Engineer: The target is elongation factor P from Mycoplasmatota.

Target sequence: MINTNDFKTGKTIKFNNQIYQILEFLHVKPGKGSAFVRTKLRNLRTGSVIDYTFNAGIKVQPALITKIKMQLIYVLEDNYIFMNTQNYEQLEINKYQLKDFLKYLYEGLLVDIIFYENDEIVGISLPEKISIKVAYTEPGAKGDTKTNSLKDATLETGLVIKVPLFINIGEKIIINTETGLYLSRDNNK

Starting minibinder sequence: SGQEQLRRLGRLLLKLARKKMSYERFQRIMALIRRDWGLPLAEEYGIPRAELDRVFELAEAEWRRSQ

Predicted complex (target, then binder):
């Protein structure tokens, strides 16, 4: 059990049968009335962010969150097979559990899979930067103006991003997984 | 132990070999596993290359039997 004096940004708690990560908190001591703590909470199951005010000193259960580094080994049909980097145990995850992460995942990628109570998958933490091959993009045509310095590229994972005109089909590029933006060519041939 | 880790790797490879897929895809995934798991494991635990290679050879044979 923890109380509101133990709140820190990033801590996870069980509250109202949900799992929340504390994004922000502010202790308030009004001149009249009891002290309270205003919070901004992210629901780890839904991704929704709420504002909630706790009476100062109340106790809540901390949520047990475990991150396990795993590698995506292969994908067959709708099943993604990951291997635990420490003990070689395999984990099969259905594509529908992966949701918005699907377009960043390729065979060989290292990720952290985030578990609640060593059982429920509540998230995936991607590397900040990843290298992905361009599956399709229009060739940069001579005569393009400065206003057309970027073009669409579809990556092997299905992700569509803007890239410089000099990027060709088959090139590996580095992208930022938080922003979804092109960073550079992958110089690691 | 190194032998336990090698045995776990072997089970992964046999499970993979029993999946229906093209030989090209099977080879690519095998190369990934060898590069990222097999060779580092062998280096870490002092496992002879021949012993590691046998695990991959068994997987190759299993793939041929399963397809």
């Amino acid at each position: 059990m923890i109380n509101t004096n133990d709140f820190k940004t990033g801590k996870t708690i069980k509250f109202n049968n949900q799992i929340y990560q504390i994004l922000e908190f502010l202790h308030v001591k009004p001149g009249k009335g009891s002290a309270f703590v205003r919070t901004k909470l992210r629901n780890l199951r839904t991704g929704s962010v709420i504002d909630y005010t706790f009476n100062a000193g109340i106790k809540v259960q901390p949520a047990l969150i475990t991150k396990i580094k795993m590698q995506l080994i292969y994908v067959l049909e709708d099943n993604y097979i990951f291997m635990n980097t420490q003990n070689y145990e395999q984990l099969e995850i259905n594509k529908y559990q992966l949701k918005d992460f699907l377009k960043y995942l390729y065979e060989g990628l290292l990720v952290d899979i985030i578990f609640y109570e060593n059982d429920e998958i509540v998230g995936i933490s991607l590397p900040e930067k990843i290298s992905i091959k361009v599956a399709y993009t229009e060739p940069g045509a001579k005569g393009d103006t400065k206003t057309n310095s970027l073009k669409d590229a579809t990556l092997e994972t299905g992700l569509v991003i803007k890239v410089p005109l000099f990027i060709n089909i088959g090139e590996k590029i580095i992208i930022n997984t938080e922003t979804g933006l092109y960073l550079s060519r992958d110089n690691n041939k | 132990s190194g032998q336990e880790q090698l045995r776990r790797l072997g089970r992964l490879l046999l499970k993979l070999a029993r999946k229906k897929m093209s030989y090209e895809r099977f080879q690519r995934i095998m190369a990934l596993i060898r590069r990222d798991w097999g060779l580092p494991l062998a280096e870490e635990y002092g496992i002879p290359r021949a012993e590691l290679d046998r695990v991959f050879e068994l997987a190759e044979a299993e793939w041929r039997r399963s397809q």

Every structure and outcome here is a computer prediction, with no lab measurement behind it.

The first trial is R8M. In binder helix 1, R8 hydrogen-bonds to the backbone of target N87. What happens?

Analyst: Predicted binding stays about the same. M8 gives up that bond and only grazes target Y88, so the bond probably contributes little. The parent sequence keeps R8.

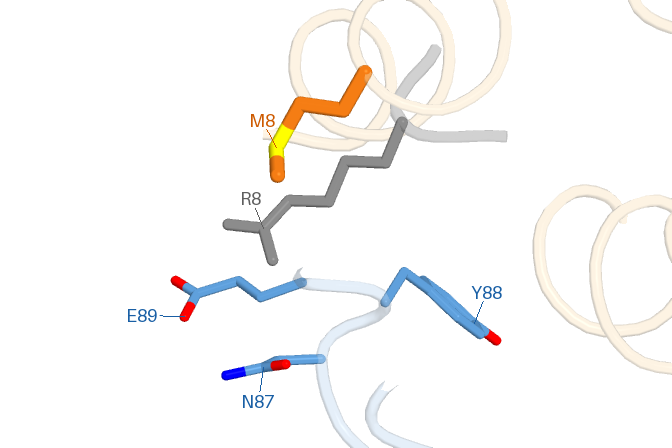
R8M is shown with the old side chain in gray, the new one in orange and target N87, Y88 and E89 in blue. Each close-up shows one of several predicted models, with close polar atoms joined by dashes; some don't hold up in repeat predictions, and the text doesn't count them.

Engineer: Binder Q5, also in helix 1, rests against target Y88. What does Q5W do?

Analyst: It makes no real difference to predicted binding and is dropped. Despite its size, W5 hardly reaches Y88, and binder L12 loses contact with target M83.

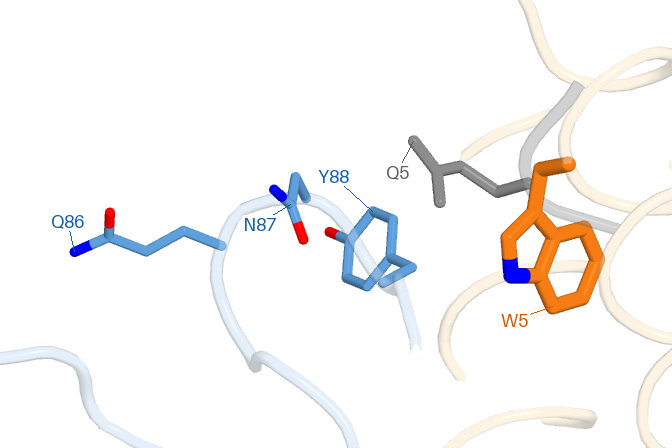
Q5W is shown with target Q86, N87 and Y88.

Engineer: In helix 2, binder W37 hydrogen-bonds to target Q71 and contacts Q71, I73, M83, N84, T85 and Y88. How does W37H fare?

Analyst: It is predicted to strengthen binding and joins the parent sequence. H37 keeps the Q71 bond and still meets M83, T85 and Y88. Binder Q5 now bonds to the backbone of target Q86 and binder L9 reaches Y88, while binder R8, K19 and L41 each lose an interaction. The smaller ring may let helix 1 settle more favorably.

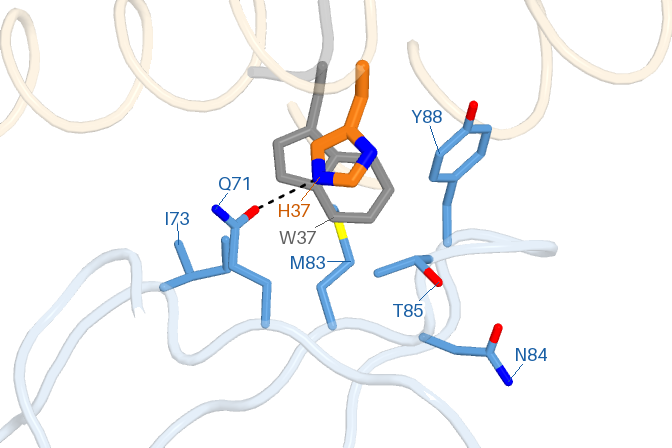
W37H is shown with target Q71, I73, M83, N84, T85 and Y88.

Engineer: What about L9F, where the binder's leucine lies against target Y88?

Analyst: Predicted binding holds level, so L9 stays. F9 also meets Y88. Binder R8 and L12 gain interactions with target E89, and L12 a backbone bond to target Q90, but losses at target Q86 and M83 may offset these.

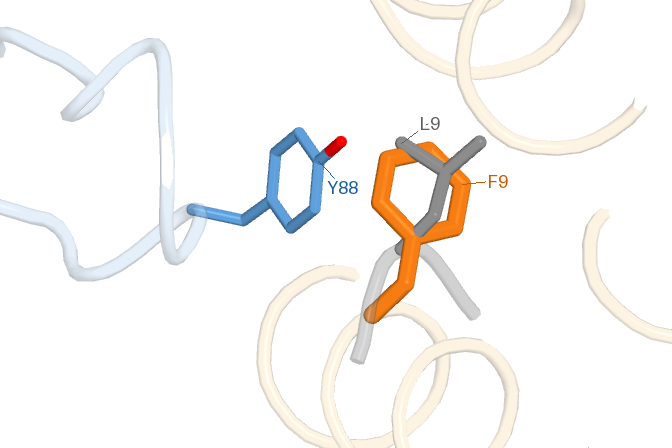
L9F is shown with target Y88.

Engineer: Binder R8 now leans on target N87. What comes of R8Y?

Analyst: The substitution is predicted to weaken binding and is discarded. Y8 lies against target Y88 instead, and binder Q5 loses its bond to target Q86. The bulky ring may nudge helix 1 out of position.

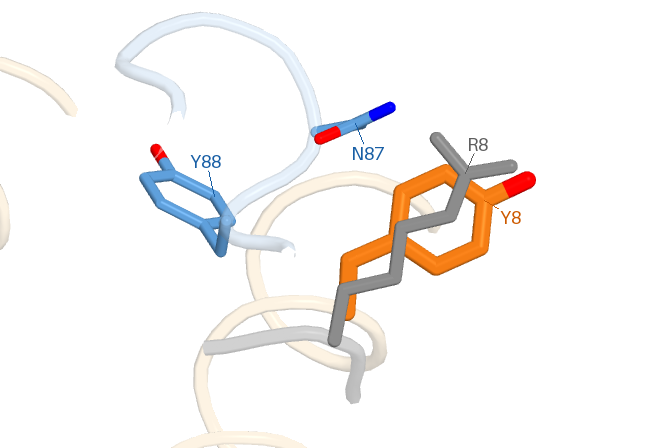
R8Y is shown with target N87 and Y88.

Engineer: Next is R25I/L41I, both in helix 2. Binder R25 bonds to the backbone of target V75 and forms a salt bridge with target E107, while binder L41 just brushes target Y88.

Analyst: Predicted binding is essentially unchanged, and neither substitution is kept. I25 has no lasting contact, while I41 sits more firmly on Y88. Binder Q5 loses target Q86, and binder I33 loses target I73. The gain may balance the losses, but the two effects cannot be separated.

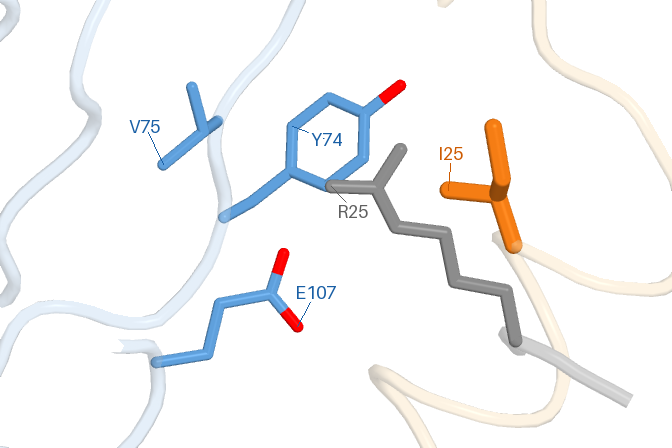
R25I is shown with target Y74, V75 and E107.

Engineer: And R8I/L32V? Binder R8 touches target N87, and binder L32, in helix 2, covers target I73 and G108.

Analyst: The pair is predicted to weaken binding greatly, so the parent sequence stands. The binder cannot be placed reliably, leaving no contacts to interpret. Valine is shorter than leucine and less suited to a helix, which might matter at position 32, but R8I could share the blame.

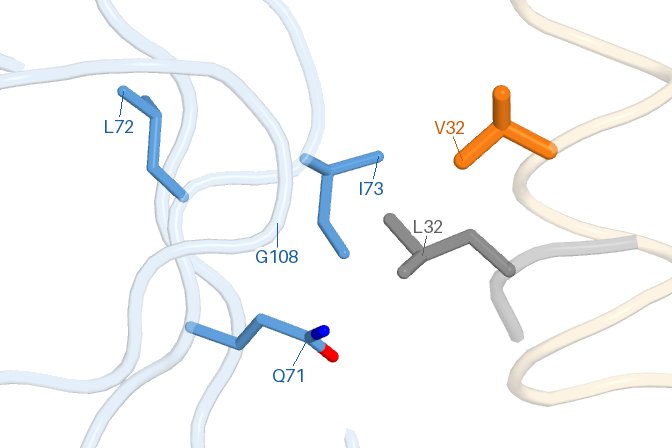
L32V is shown with target Q71, L72, I73 and G108.

Engineer: Binder R28, in helix 2, forms a salt bridge with target E107. What does R28P do?

Analyst: Predicted binding is much as before, and R28 stays. P28 makes no stable contact, suggesting that the bridge is dispensable. Proline usually strains a helix, and the contacts don't explain why it is tolerated.

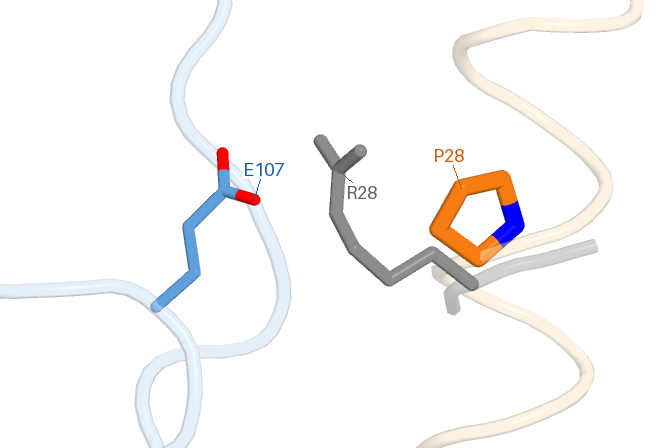
R28P is shown with target E107.

Engineer: In helix 1, binder L16 sits against target Y74. How does L16I compare?

Analyst: It is predicted to strengthen binding by a large margin and is carried forward. I16 still meets Y74, and binder K19 regains contact with target L76. Branching nearer the backbone may fit this hydrophobic strand surface better, though so small a contact change hardly explains the size of the gain.

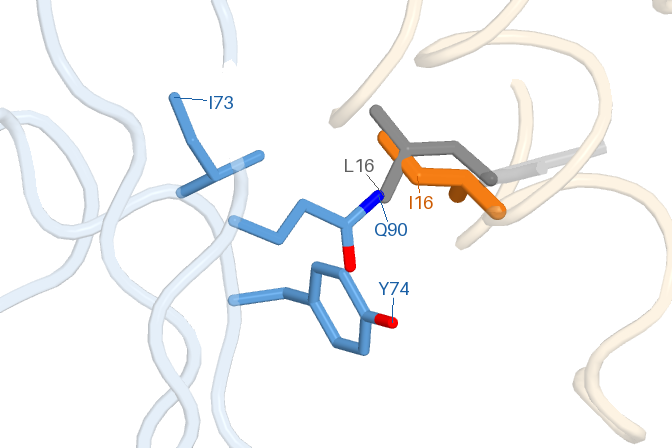
L16I is shown with target I73, Y74 and Q90.

Engineer: Now L12A/R25K. Binder L12 contacts target M83, Y88 and Q90, and binder R25 engages the target's V75 backbone and E107.

Analyst: Together they are predicted to strengthen binding, and both enter the parent sequence. A12 touches Y88 and bonds through its backbone to Q90, while K25 keeps the V75 bond without the salt bridge. Binder I16 gains target I73 and Q90, and binder I33 gains M83. Alanine may let the helices draw closer to the target, but neither substitution can be credited alone.

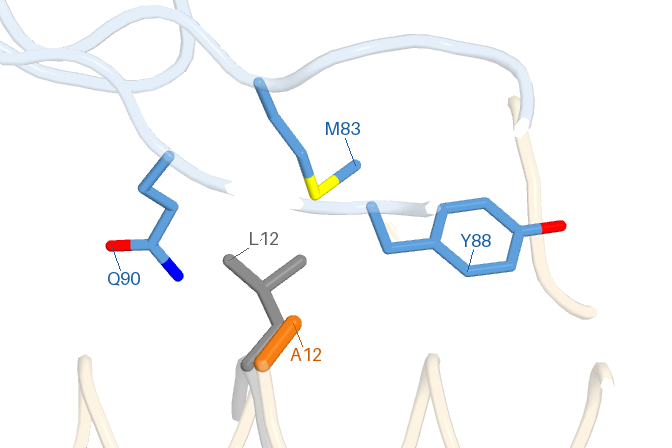
L12A is shown with target M83, Y88 and Q90.

Engineer: What about Q5M/K15Q in helix 1? Binder Q5 bonds to the backbone of target Q86, and binder K15 rests on target Q90.

Analyst: There is no appreciable change in predicted binding, so both are dropped. M5 lies against target Y88 and Q15 hydrogen-bonds to Q90, while binder A12 loses Y88 and binder I16 loses Q90. It looks like an even trade.

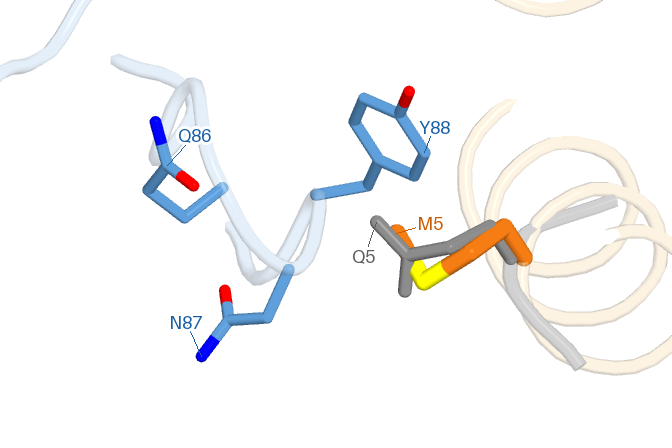
Q5M is shown with target Q86, N87 and Y88.

Engineer: Binder K25 hydrogen-bonds to the backbone of target V75. What follows from K25L?

Analyst: Predicted binding holds steady, and K25 remains. L25 only skims target Y74, V75, L76 and E107, while binder K19 gains a salt bridge with target E92. Either that compensates, or the V75 bond matters little.

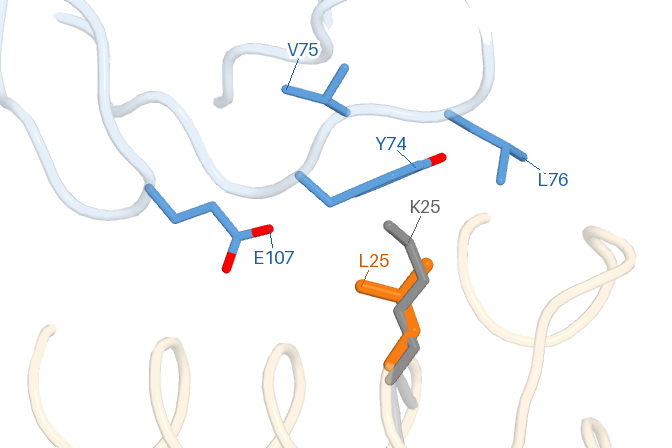
K25L is shown with target Y74, V75, L76 and E107.

Engineer: In the loop between the binder's helices, K19 contacts target L76. What if K19E reverses its charge?

Analyst: Binding is predicted to be about the same, so K19 stays. E19 makes only glancing contact with target Y74 and L76, suggesting that close packing here is not essential.

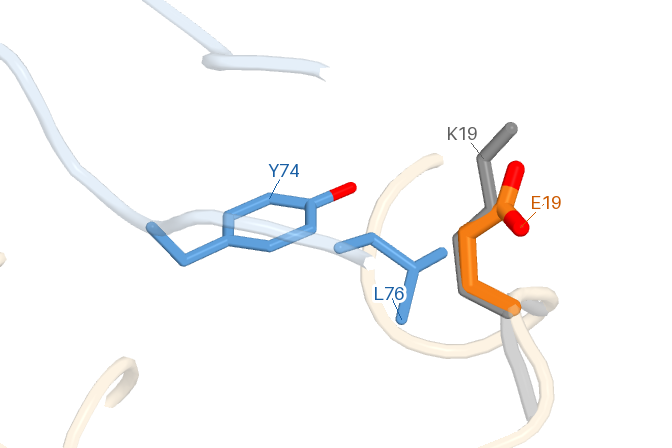
K19E is shown with target Y74 and L76.

Engineer: And R8K, where the binder's arginine rests on target N87?

Analyst: This leaves predicted binding level and is not kept. K8 scarcely reaches target N87 and Y88. Like methionine, lysine is flexible, which may let it avoid the disturbance that tyrosine seems to cause.

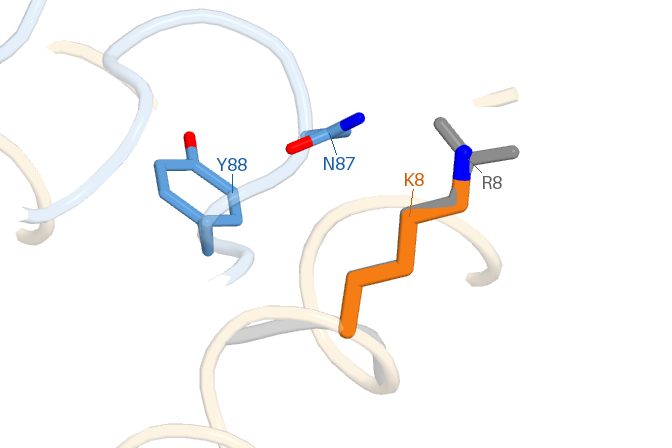
R8K is shown with target N87 and Y88.

Engineer: Next is Q5I/I33Y. Binder Q5 bonds to the target's Q86 backbone, and binder I33, in helix 2, sits against target I73 and M83.

Analyst: Predicted binding weakens sharply, and both are discarded. I5 meets target Y88 and Y33 still touches I73 and M83, but binder A12 loses Y88 and binder I16 loses I73. Tyrosine may wedge the surfaces apart. It is the likelier cause, since position 5 accepts other hydrophobic residues, but this trial does not isolate it.

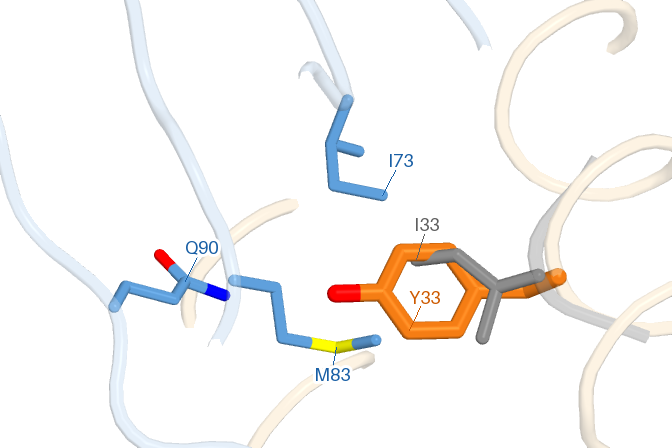
I33Y is shown with target I73, M83 and Q90.

Engineer: Binder L41 only brushes target Y88. How does L41K do?

Analyst: Little changes in predicted binding, and L41 stays. K41 is just as loosely engaged, as would suit a peripheral position. Binder R8 gains contact with Y88, while binder Q5 loses its bond to target Q86.

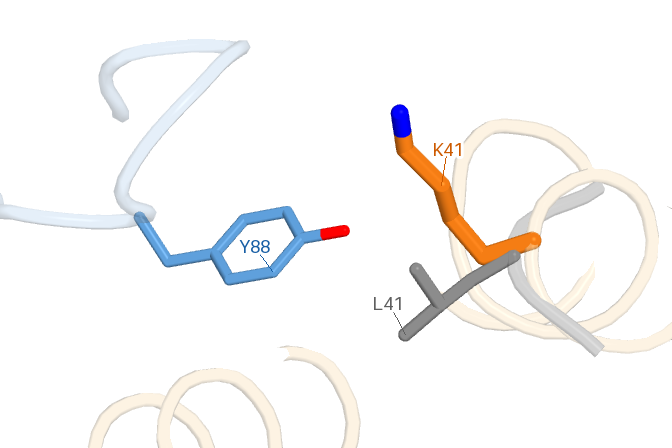
L41K is shown with target Y88.

Engineer: What about Q5F/K19R? Binder Q5 bonds to the backbone of target Q86, and binder K19 lies against target L76.

Analyst: The pair is predicted to bind about as well as the parent sequence, which stands. F5 trades the Q86 bond for contact with target Y88. R19 keeps L76, hydrogen-bonds to target Y74 and forms a salt bridge with target E92, and binder K25 pairs with target E107. Competition from water may limit what these polar contacts add.

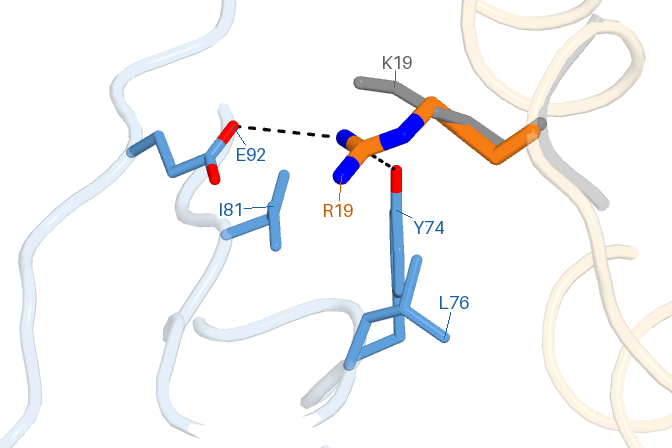
K19R is shown with target Y74, L76, I81 and E92.

Engineer: And R28K, at the binder's salt bridge with target E107?

Analyst: Predicted binding is effectively unchanged, so R28 stays. K28 holds no consistent contact, and binder K25 takes up the bridge to E107. As with R28P, a bridge from position 28 appears optional.

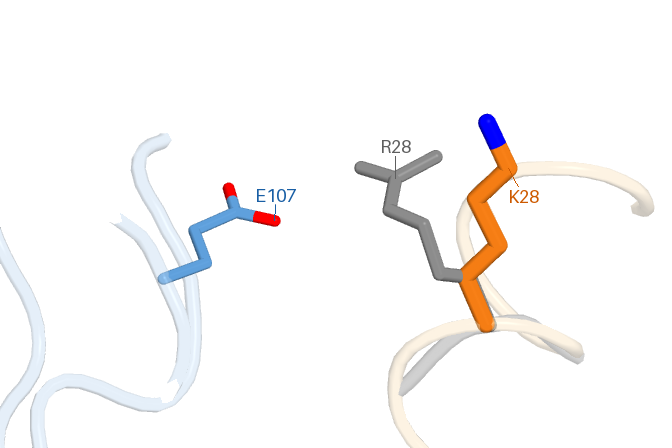
R28K is shown with target E107.

Engineer: Which design is best overall?

Analyst: The one carrying L12A/L16I/R25K/W37H. It is predicted to bind far more strongly than the start, with a confidently modelled interface.

Its sequence is: SGQEQLRRLGRALLKIARKKMSYEKFQRIMALIRRDHGLPLAEEYGIPRAELDRVFELAEAEWRRSQ

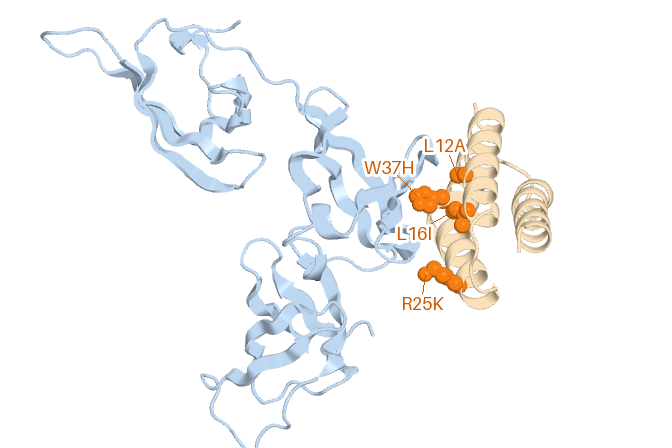
The final complex is shown with the target in pale blue, the binder in pale orange and side chains that differ from the start as orange spheres.

Engineer: What does this target want from a binder?

Analyst: The predictions favor compact side chains fitted closely to the target's strand residues I73, Y74, M83 and Y88. Binder L9, I16, I29, L32 and I33 supply the hydrophobic contact, with isoleucine much preferred to leucine at 16. At binder position 37, histidine is favored over tryptophan and keeps the hydrogen bond to target Q71, which binder D36 also engages. Alanine at 12 and lysine at 25 are favored as a pair.

Binder positions 5, 19, 25, 28 and 41 tolerate varied side chains, and extra salt bridges bring no clear predicted gain. Position 8 seems best left flexible. The predictions argue against tyrosine there, and strongly against R8I/L32V and Q5I/I33Y, both of which alter a side chain facing target I73.